# A helical minibinder against Streptomyces methylmalonyl-CoA mutase

An exposed patch of aromatic and aliphatic side chains bordered by carboxylates poses a double problem: a binder must cover the nonpolar surface while accommodating the charges around it. The target, methylmalonyl-CoA mutase from Streptomyces, presented such a site to a 68-residue minibinder.

Target sequence, possibly a single domain: MSSRPPVAVVTTVTSDAHTWNLVYLQLLLEERGWQVINLGPCTPIGLVVESLAESDVDLLLVSTVNGHGLLEAPALLDAVLHVPERVRPPVVLGGKLHTHGEVGDDEVRRLRDMGFAEVFVGETAVDTFHAYLSGFSASSTANAA

Starting binder: SLLSVLQQMAMVVHIAQRKGDPRIKRRLLRLMEASAVVQRVMRRFAKGGETVEQLAQRFVREHPELYN

Predicted complex (target, then binder):
């Protein structure tokens, strides 16, 4: 095990008032030994940036279910990319990013090209997120030793 | 609206049932049962002593078009 639990910030886009998706992800992370800072619904971008400056954050998870993720998540990512590199965690994005249907492979690739470390959409999203966390923790433990 | 809360509640319970550790679902349901807005949903939509989980499961069964 690492010498201290990893820290995740769980957040959404400013237009999204949903809460239960964030709670579910917090519980998922906590069961895997993470400490979670849940910023709540309707998250202002400035609050996200402040949370990164105030803590040693290992992962920023952006989850939205109102369908505005493709529109709003890039601005949030851009703000995070302007923080100093030493406090900049990997940023991952998940949920219902489009009002109609699933986000396709081309759209996922575009989001990753912008700088998202991973994108979790569709029926496999939770399984893929579990796999990401397993690889993340194993890598962090090896480096910390 | 209370209906939109029910829709989100049902979606998250549905995901937790299919993809999650049973401990996560149990903790989620406990938090939902303690939520004032969820209790308003229960008073409005629940039948015959349904639990939060039972209402969520019934909502998914009655609205398959929302969960495809």
């Amino acid at each position: 095990m690492s010498s201290r639990p990893p820290v995740a910030v769980v957040t959404t886009v400013t237009s999204d008032a949903h809460t239960w998706n964030l709670v579910y992800l917090q519980l998922l992370l906590e069961e895997r030994g993470w400490q979670v800072i849940n910023l709540g619904p309707c998250t202002p971008i400035g609050l996200v940036v402040e949370s990164l400056a105030e803590s040693d954050v290992d992962l920023l998870l952006v989850s939205t279910v109102n369908g505005h993720g493709l529109l709003e998540a890039p601005a949030l990512l851009d703000a995070v990319l302007h923080v100093p590199e030493r406090v900049r965690p990997p940023v991952v994005l998940g949920g219902k990013l489009h009002t109609h249907g699933e986000v396709g492979d081309d759209e996922v690739r575009r989001l990753r090209d912008m700088g998202f470390a991973e994108v979790f959409v569709g029926e496999t999203a939770v399984d893929t997120f579990h796999a990401y966390l397993s690889g993340f923790s194993a890598s962090s433990t090896a480096n910390a030793a | 609206s209370l209906l939109s809360v029910l829709q989100q509640m049902a979606m998250v319970v549905h995901i937790a049932q299919r993809k999650g550790d049973p401990r996560i679902k149990r903790r989620l349901l406990r938090l939902m049962e303690a939520s004032a807005v969820v209790q308003r949903v229960m008073r409005r939509f629940a039948k015959g002593g349904e639990t939060v989980e039972q209402l969520a499961q019934r909502f998914v069964r009655e609205h398959p078009e929302l969960y495809n």

Binder helices 1 and 2 lay across target Trp20, Tyr24, Leu27 and Leu28, with target Glu30 and Glu31 on one flank and Glu123 and Asp127 on the other. All complexes were modeled, and the binding outcomes drawn from them were predictions rather than measurements. Every mutation was made in the binder, and each variant was compared with its parent, the best design up to that point.

## Around target Trp20 and Leu27

The first variant was Met11→Arg/Ser35→Asp. Met11, in helix 1, had made no persistent target contact, while the loop residue Ser35 had rested against target Trp20. The variant outperformed the starting design by a wide margin in silico and became the parent. Asp35 stayed against the tryptophan, Arg11 found no steady partner, and binder Gln8 gained a hydrogen bond to target Thr19. These small changes did not readily explain so large a gain, and neither mutation could be credited alone.

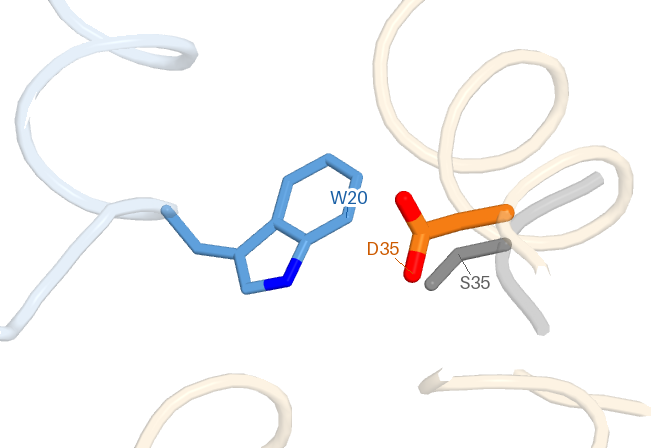
Ser35→Asp beside target Trp20, with the old side chain in gray, the new one in orange and target residues in blue. The close-ups each come from a single predicted structure, whose polar contacts are dashed; the text follows the consensus of the predictions, so the two can differ.

Leu28→Trp enlarged a helix 2 residue that had touched target Trp20 and Leu27. It greatly underperformed the parent in silico. No reliable binding mode emerged, suggesting that an indole was too bulky for the space the leucine had filled.

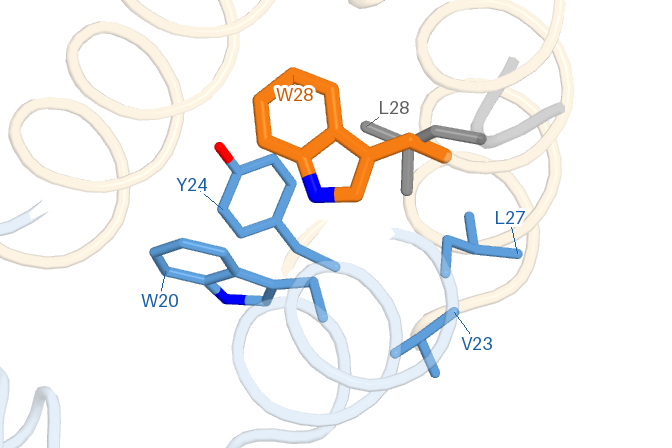
Leu28→Trp with target Trp20, Val23, Tyr24 and Leu27.

Gln8→Asp/Ile24→Val altered both helices. Gln8 had contacted target His18 and Trp20 and hydrogen-bonded to target Thr19 and the Thr19 and Trp20 backbone; Ile24 had met target Tyr24, Leu28 and Glu31. This variant outperformed the parent in silico, and both mutations were carried forward. Asp8 kept the packing without the hydrogen bonds, and Val24 added target Leu27. Elsewhere, binder Lys19 lost a hydrogen bond to the target Glu123 backbone, and binder Asp21 approached the like-charged target Glu31. A carboxylate may have suited the start of the target helix, or valine may have fitted more easily, but the effects were not separated.

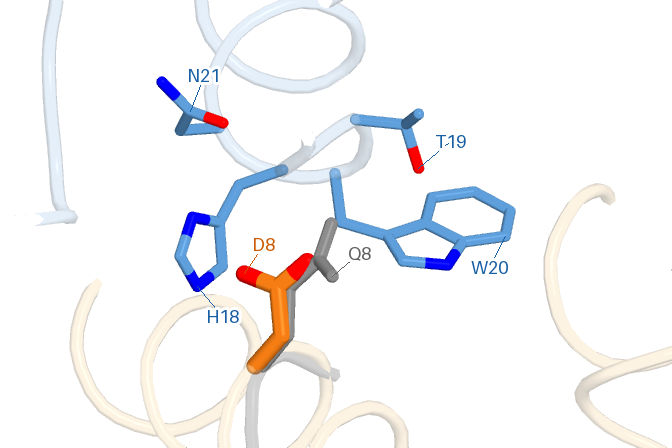
Gln8→Asp near target His18, Thr19, Trp20 and Asn21.

In Asp8→Glu/Leu31→Trp, the aspartate had lain against target His18 and Trp20, and the helix 2 leucine against target Trp20 and Leu27. The pair underperformed severely in silico. The binder could not be placed with confidence, perhaps because one or both larger side chains crowded the target tryptophan.

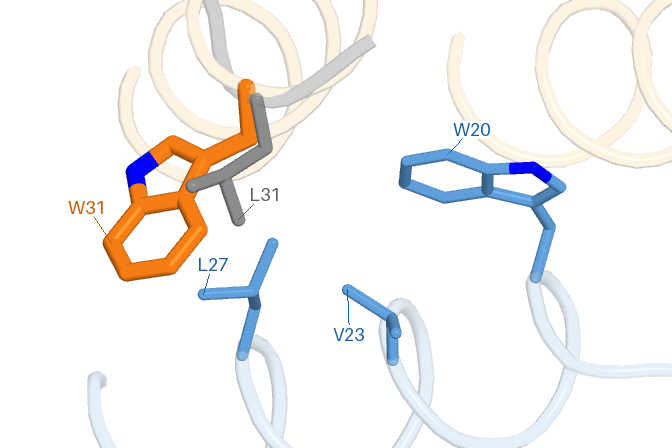
Leu31→Trp laid onto the parent's pose, with target Trp20, Val23 and Leu27.

## Helix 2 and the glutamate flank

Arg27→Met/Met32→Trp replaced an arginine that had leaned on target Leu27 and formed salt bridges with target Glu30 and Glu31, along with a methionine that had touched target Trp20. In silico, the variant greatly underperformed. Its position on the target was uncertain; lost charge pairing and added bulk were both plausible causes.

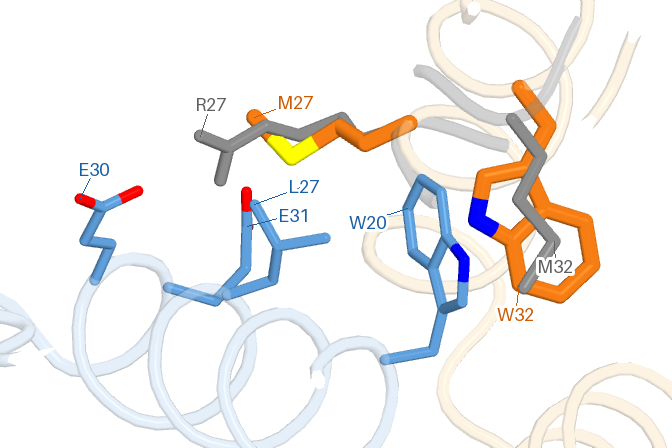
Arg27→Met/Met32→Trp laid onto the parent's pose, with target Trp20, Leu27, Glu30 and Glu31.

Arg27→Ser changed the same bridging arginine by itself. It too underperformed the parent heavily in silico. No well-defined complex resulted, probably because serine offered neither the charge to pair with the glutamates nor the length to cover target Leu27.

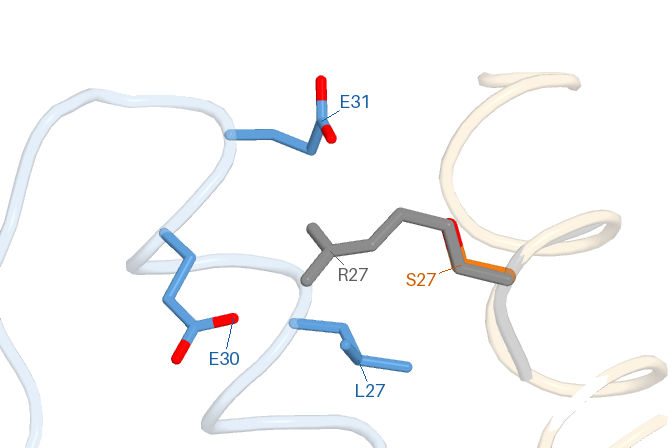
Arg27→Ser laid onto the parent's pose, with target Leu27, Glu30 and Glu31.

Arg23→Asn/Leu28→Trp exchanged an arginine that had packed and paired with target Glu31, together with the leucine against target Trp20 and Leu27. This combination underperformed by a large margin in silico and gave no dependable pose. Because the tryptophan alone had done likewise, little could be inferred about binder Arg23.

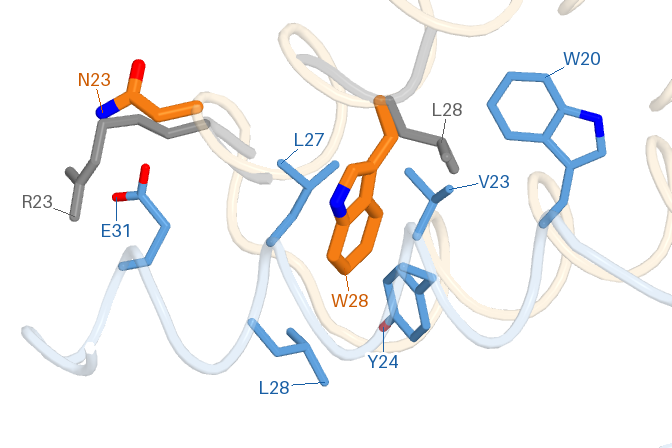
Arg23→Asn/Leu28→Trp laid onto the parent's pose, with target Trp20, Val23, Tyr24, Leu27, Leu28 and Glu31.

## The aromatic patch and target Val65

Arg11→Leu/Gly20→Trp involved an arginine that by now contacted target Val65 and a loop glycine that only grazed target Tyr24. The variant underperformed sharply in silico. Leu11 still met target Val65 and the new tryptophan scarcely reached the tyrosine, while binder Lys19 lost its packing on target Val126 and binder Val24 lost target Leu28. Replacing the flexible glycine may have distorted the turn between the helices.

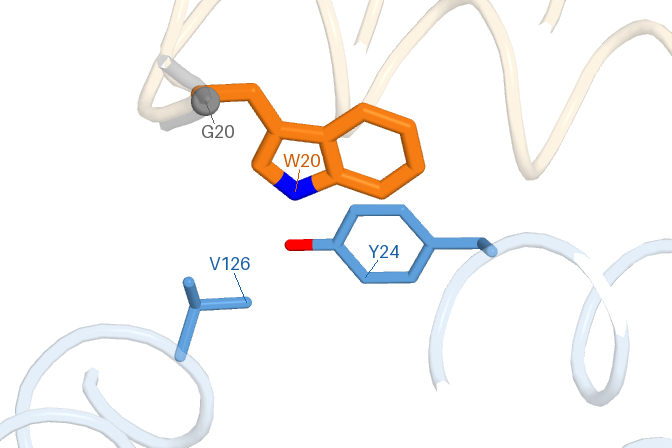
Gly20→Trp near target Tyr24 and Val126.

Leu31→Phe put a ring where leucine had contacted target Trp20 and Leu27. The parent far outperformed it in silico. Phe31 retained both partners, and binder Leu28 gained target Tyr24, so the contacts did not explain the loss. A rigid aromatic side chain may have fitted less well, consistent with the earlier variant carrying tryptophan here.

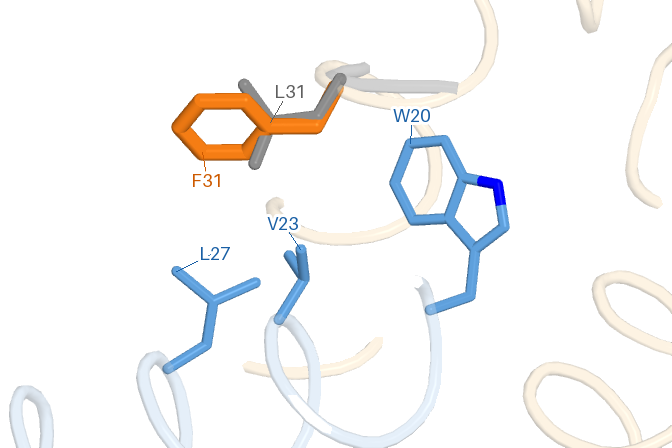
Leu31→Phe with target Trp20, Val23 and Leu27.

Val24→Tyr/Met32→Ile changed the valine nestled among target Tyr24, Leu27, Leu28 and Glu31, and the methionine on target Trp20. It greatly underperformed in silico, with no trustworthy arrangement of the two chains. Tyrosine may have overfilled the valine's space, although the branched isoleucine could also have contributed.

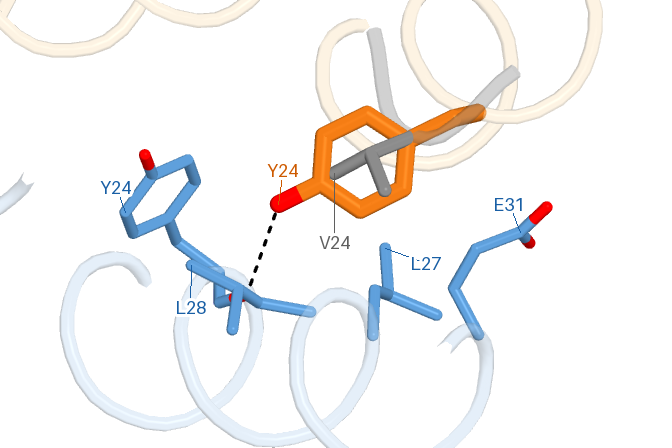
Binder Val24→Tyr among target Tyr24, Leu27, Leu28 and Glu31.

Ile15→Asp/Val24→Ile replaced a helix 1 isoleucine lying on target Tyr24 and returned that same valine to its original identity. In silico it underperformed severely. Asp15 remained against the tyrosine, and Ile24 lacked the contact with target Leu28. Since earlier parents had carried Ile24, the cost of desolvating a carboxylate against a ring seemed the likelier main cause.

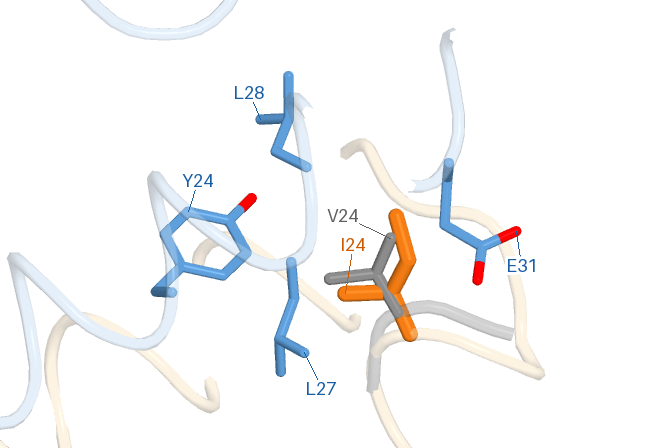
Val24→Ile with target Tyr24, Leu27, Leu28 and Glu31.

Arg11→Trp/Ala16→Met altered helix 1 residues that had touched target Val65 and Tyr24, respectively. The variant underperformed by a wide margin in silico. Both contacts persisted, Trp11 also reached target Lys96, and binder Leu28 gained target Val23 and Tyr24. The extra contacts did not account for the outcome, though added bulk may have strained the fit.

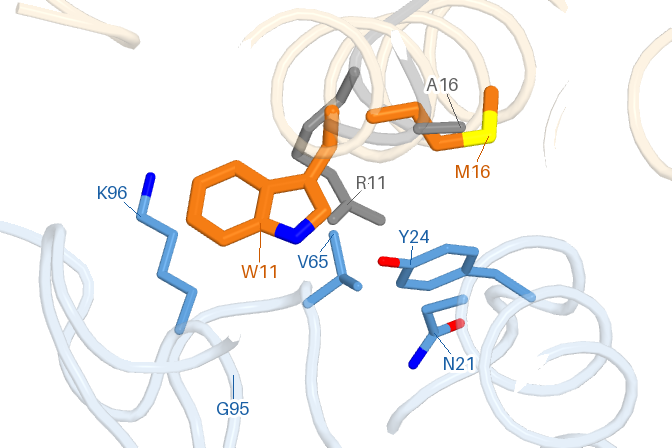
Arg11→Trp/Ala16→Met with target Asn21, Tyr24, Val65, Gly95 and Lys96.

Arg11→Ile/Arg23→Ala removed one arginine from beside target Val65 and another from its salt bridge with target Glu31. It underperformed the parent in silico. Ile11 had no lasting contact and Ala23 only brushed the glutamate, so either lost interaction could have been responsible.

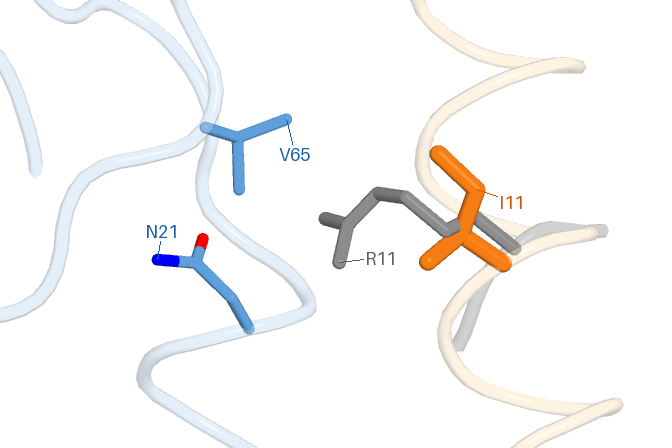
Arg11→Ile near target Asn21 and Val65.

Arg11→Met/Gln57→Glu reverted the residue beside target Val65 and changed a helix 4 glutamine that had no steady target contact. The variant roughly matched the parent in silico and was not adopted. Met11 contacted target Val65, while Glu57 stayed unengaged. This suggested that position 11 did not strictly need a positive charge.

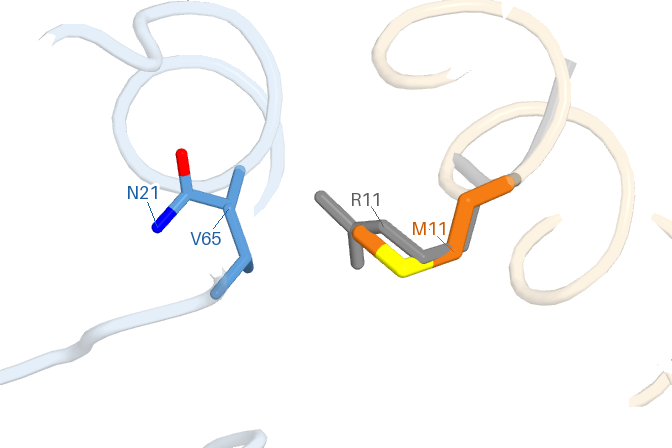
Arg11→Met near target Asn21 and Val65.

## Helix ends and connecting loops

In Lys19→Gln/Asp35→Asn, the helix 1 lysine had touched target Val126 and paired with target Asp127, and the aspartate had adjoined target Trp20. The variant underperformed heavily in silico. Both new residues kept their packing, but Gln19 exchanged the salt bridge for a hydrogen bond to the target Glu123 backbone, and binder Arg11 left target Val65. The lost ion pair was a plausible cause, although neutralizing Asp35 may also have mattered.

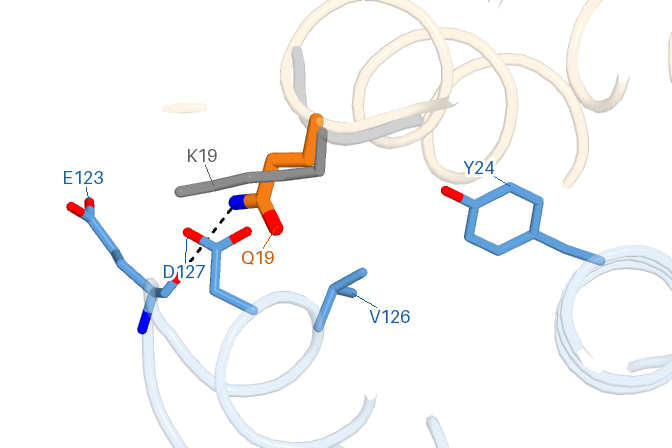
Lys19→Gln with target Tyr24, Glu123, Val126 and Asp127.

Ala16→Ile enlarged the small helix 1 residue facing target Tyr24. In silico, it underperformed the parent. Ile16 kept that contact, and binder Asp21 no longer sat close to target Glu31. Together with the earlier methionine variant, this suggested limited room at position 16.

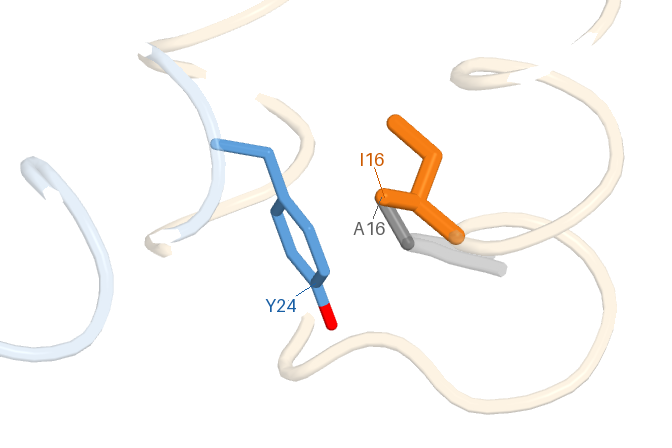
Ala16→Ile beside target Tyr24.

Ala36→Arg changed a helix 3 residue with no regular target partner. It greatly underperformed in silico. Arg36 made no stable contact either, and binder Arg11 lost target Val65, which left the size of the effect unexplained.

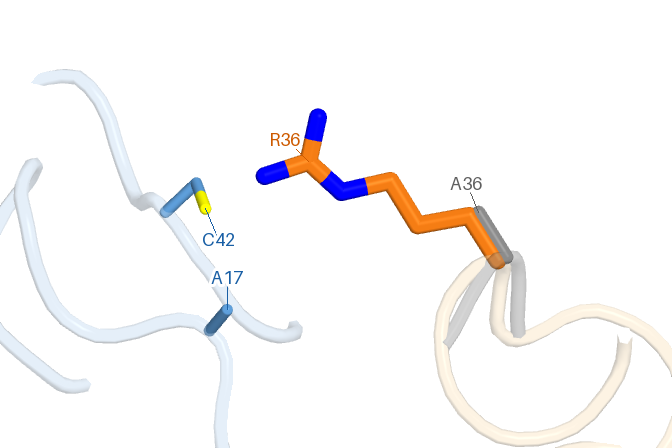
Ala36→Arg, with the parent laid onto the variant's pose, near target Ala17 and Cys42.

Asp21→Met replaced the loop carboxylate that had lain near target Glu31. The variant outperformed the parent in silico and succeeded it. Met21 settled against target Tyr24 and Leu28, while binder Ala16 lost the former and binder Val24 the latter. Binder Asp8 gained a hydrogen bond to the target Asn21 backbone, binder Arg11 also bonded to that asparagine, and binder Met9 reached target Trp20. The mutation probably relieved charge repulsion while covering more nonpolar surface.

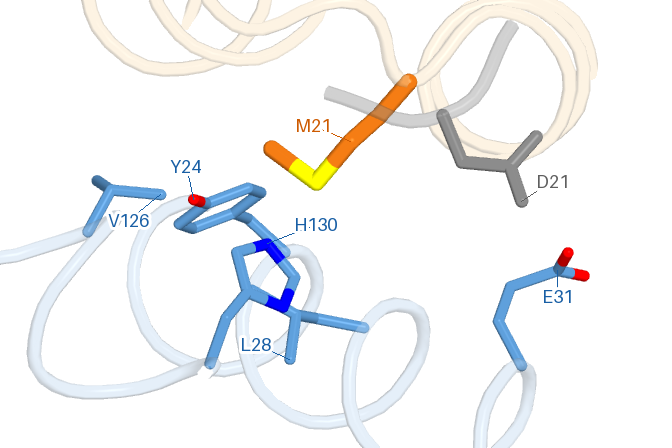
Asp21→Met with target Tyr24, Leu28, Glu31, Val126 and His130.

## The interface as a whole

The best design carried Gln8→Asp/Met11→Arg/Asp21→Met/Ile24→Val/Ser35→Asp. It far outperformed the starting binder in silico, and its interface was predicted with confidence.

Final binder: SLLSVLQDMARVVHIAQRKGMPRVKRRLLRLMEADAVVQRVMRRFAKGGETVEQLAQRFVREHPELYN

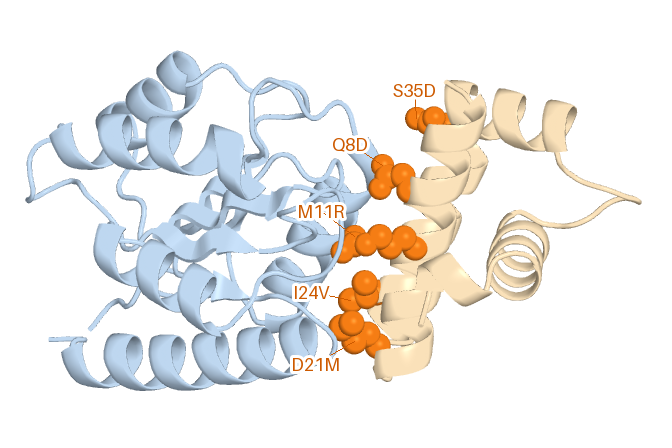
The final complex, with the target in pale blue, the binder in pale orange and side chains that differ from the start as orange spheres.

The predictions favored a center of moderately sized nonpolar side chains. Binder Met9, Val12, Ile15, Met21, Val24, Leu28, Leu31 and Met32 covered target Trp20, Tyr24 and the adjacent leucines. Around this center they favored long basic residues, with binder Arg23 and especially Arg27 facing the glutamate flank, and binder Arg18 and Lys19 pairing with target Glu123 and Asp127. Aspartates at binder positions 8 and 35 bordered target Trp20, although neither was tested alone, and position 11 appeared to accept arginine or methionine.

The predictions disfavored aromatic replacements at binder positions 28 and 31, a larger residue at 16, arginine at 36, and a carboxylate at 21 or probably 15. Every variant that removed a salt-bridging residue also underperformed in silico. The pattern favored overall was a close aliphatic fit over the target's rings, edged with positive charge wherever the target was acidic.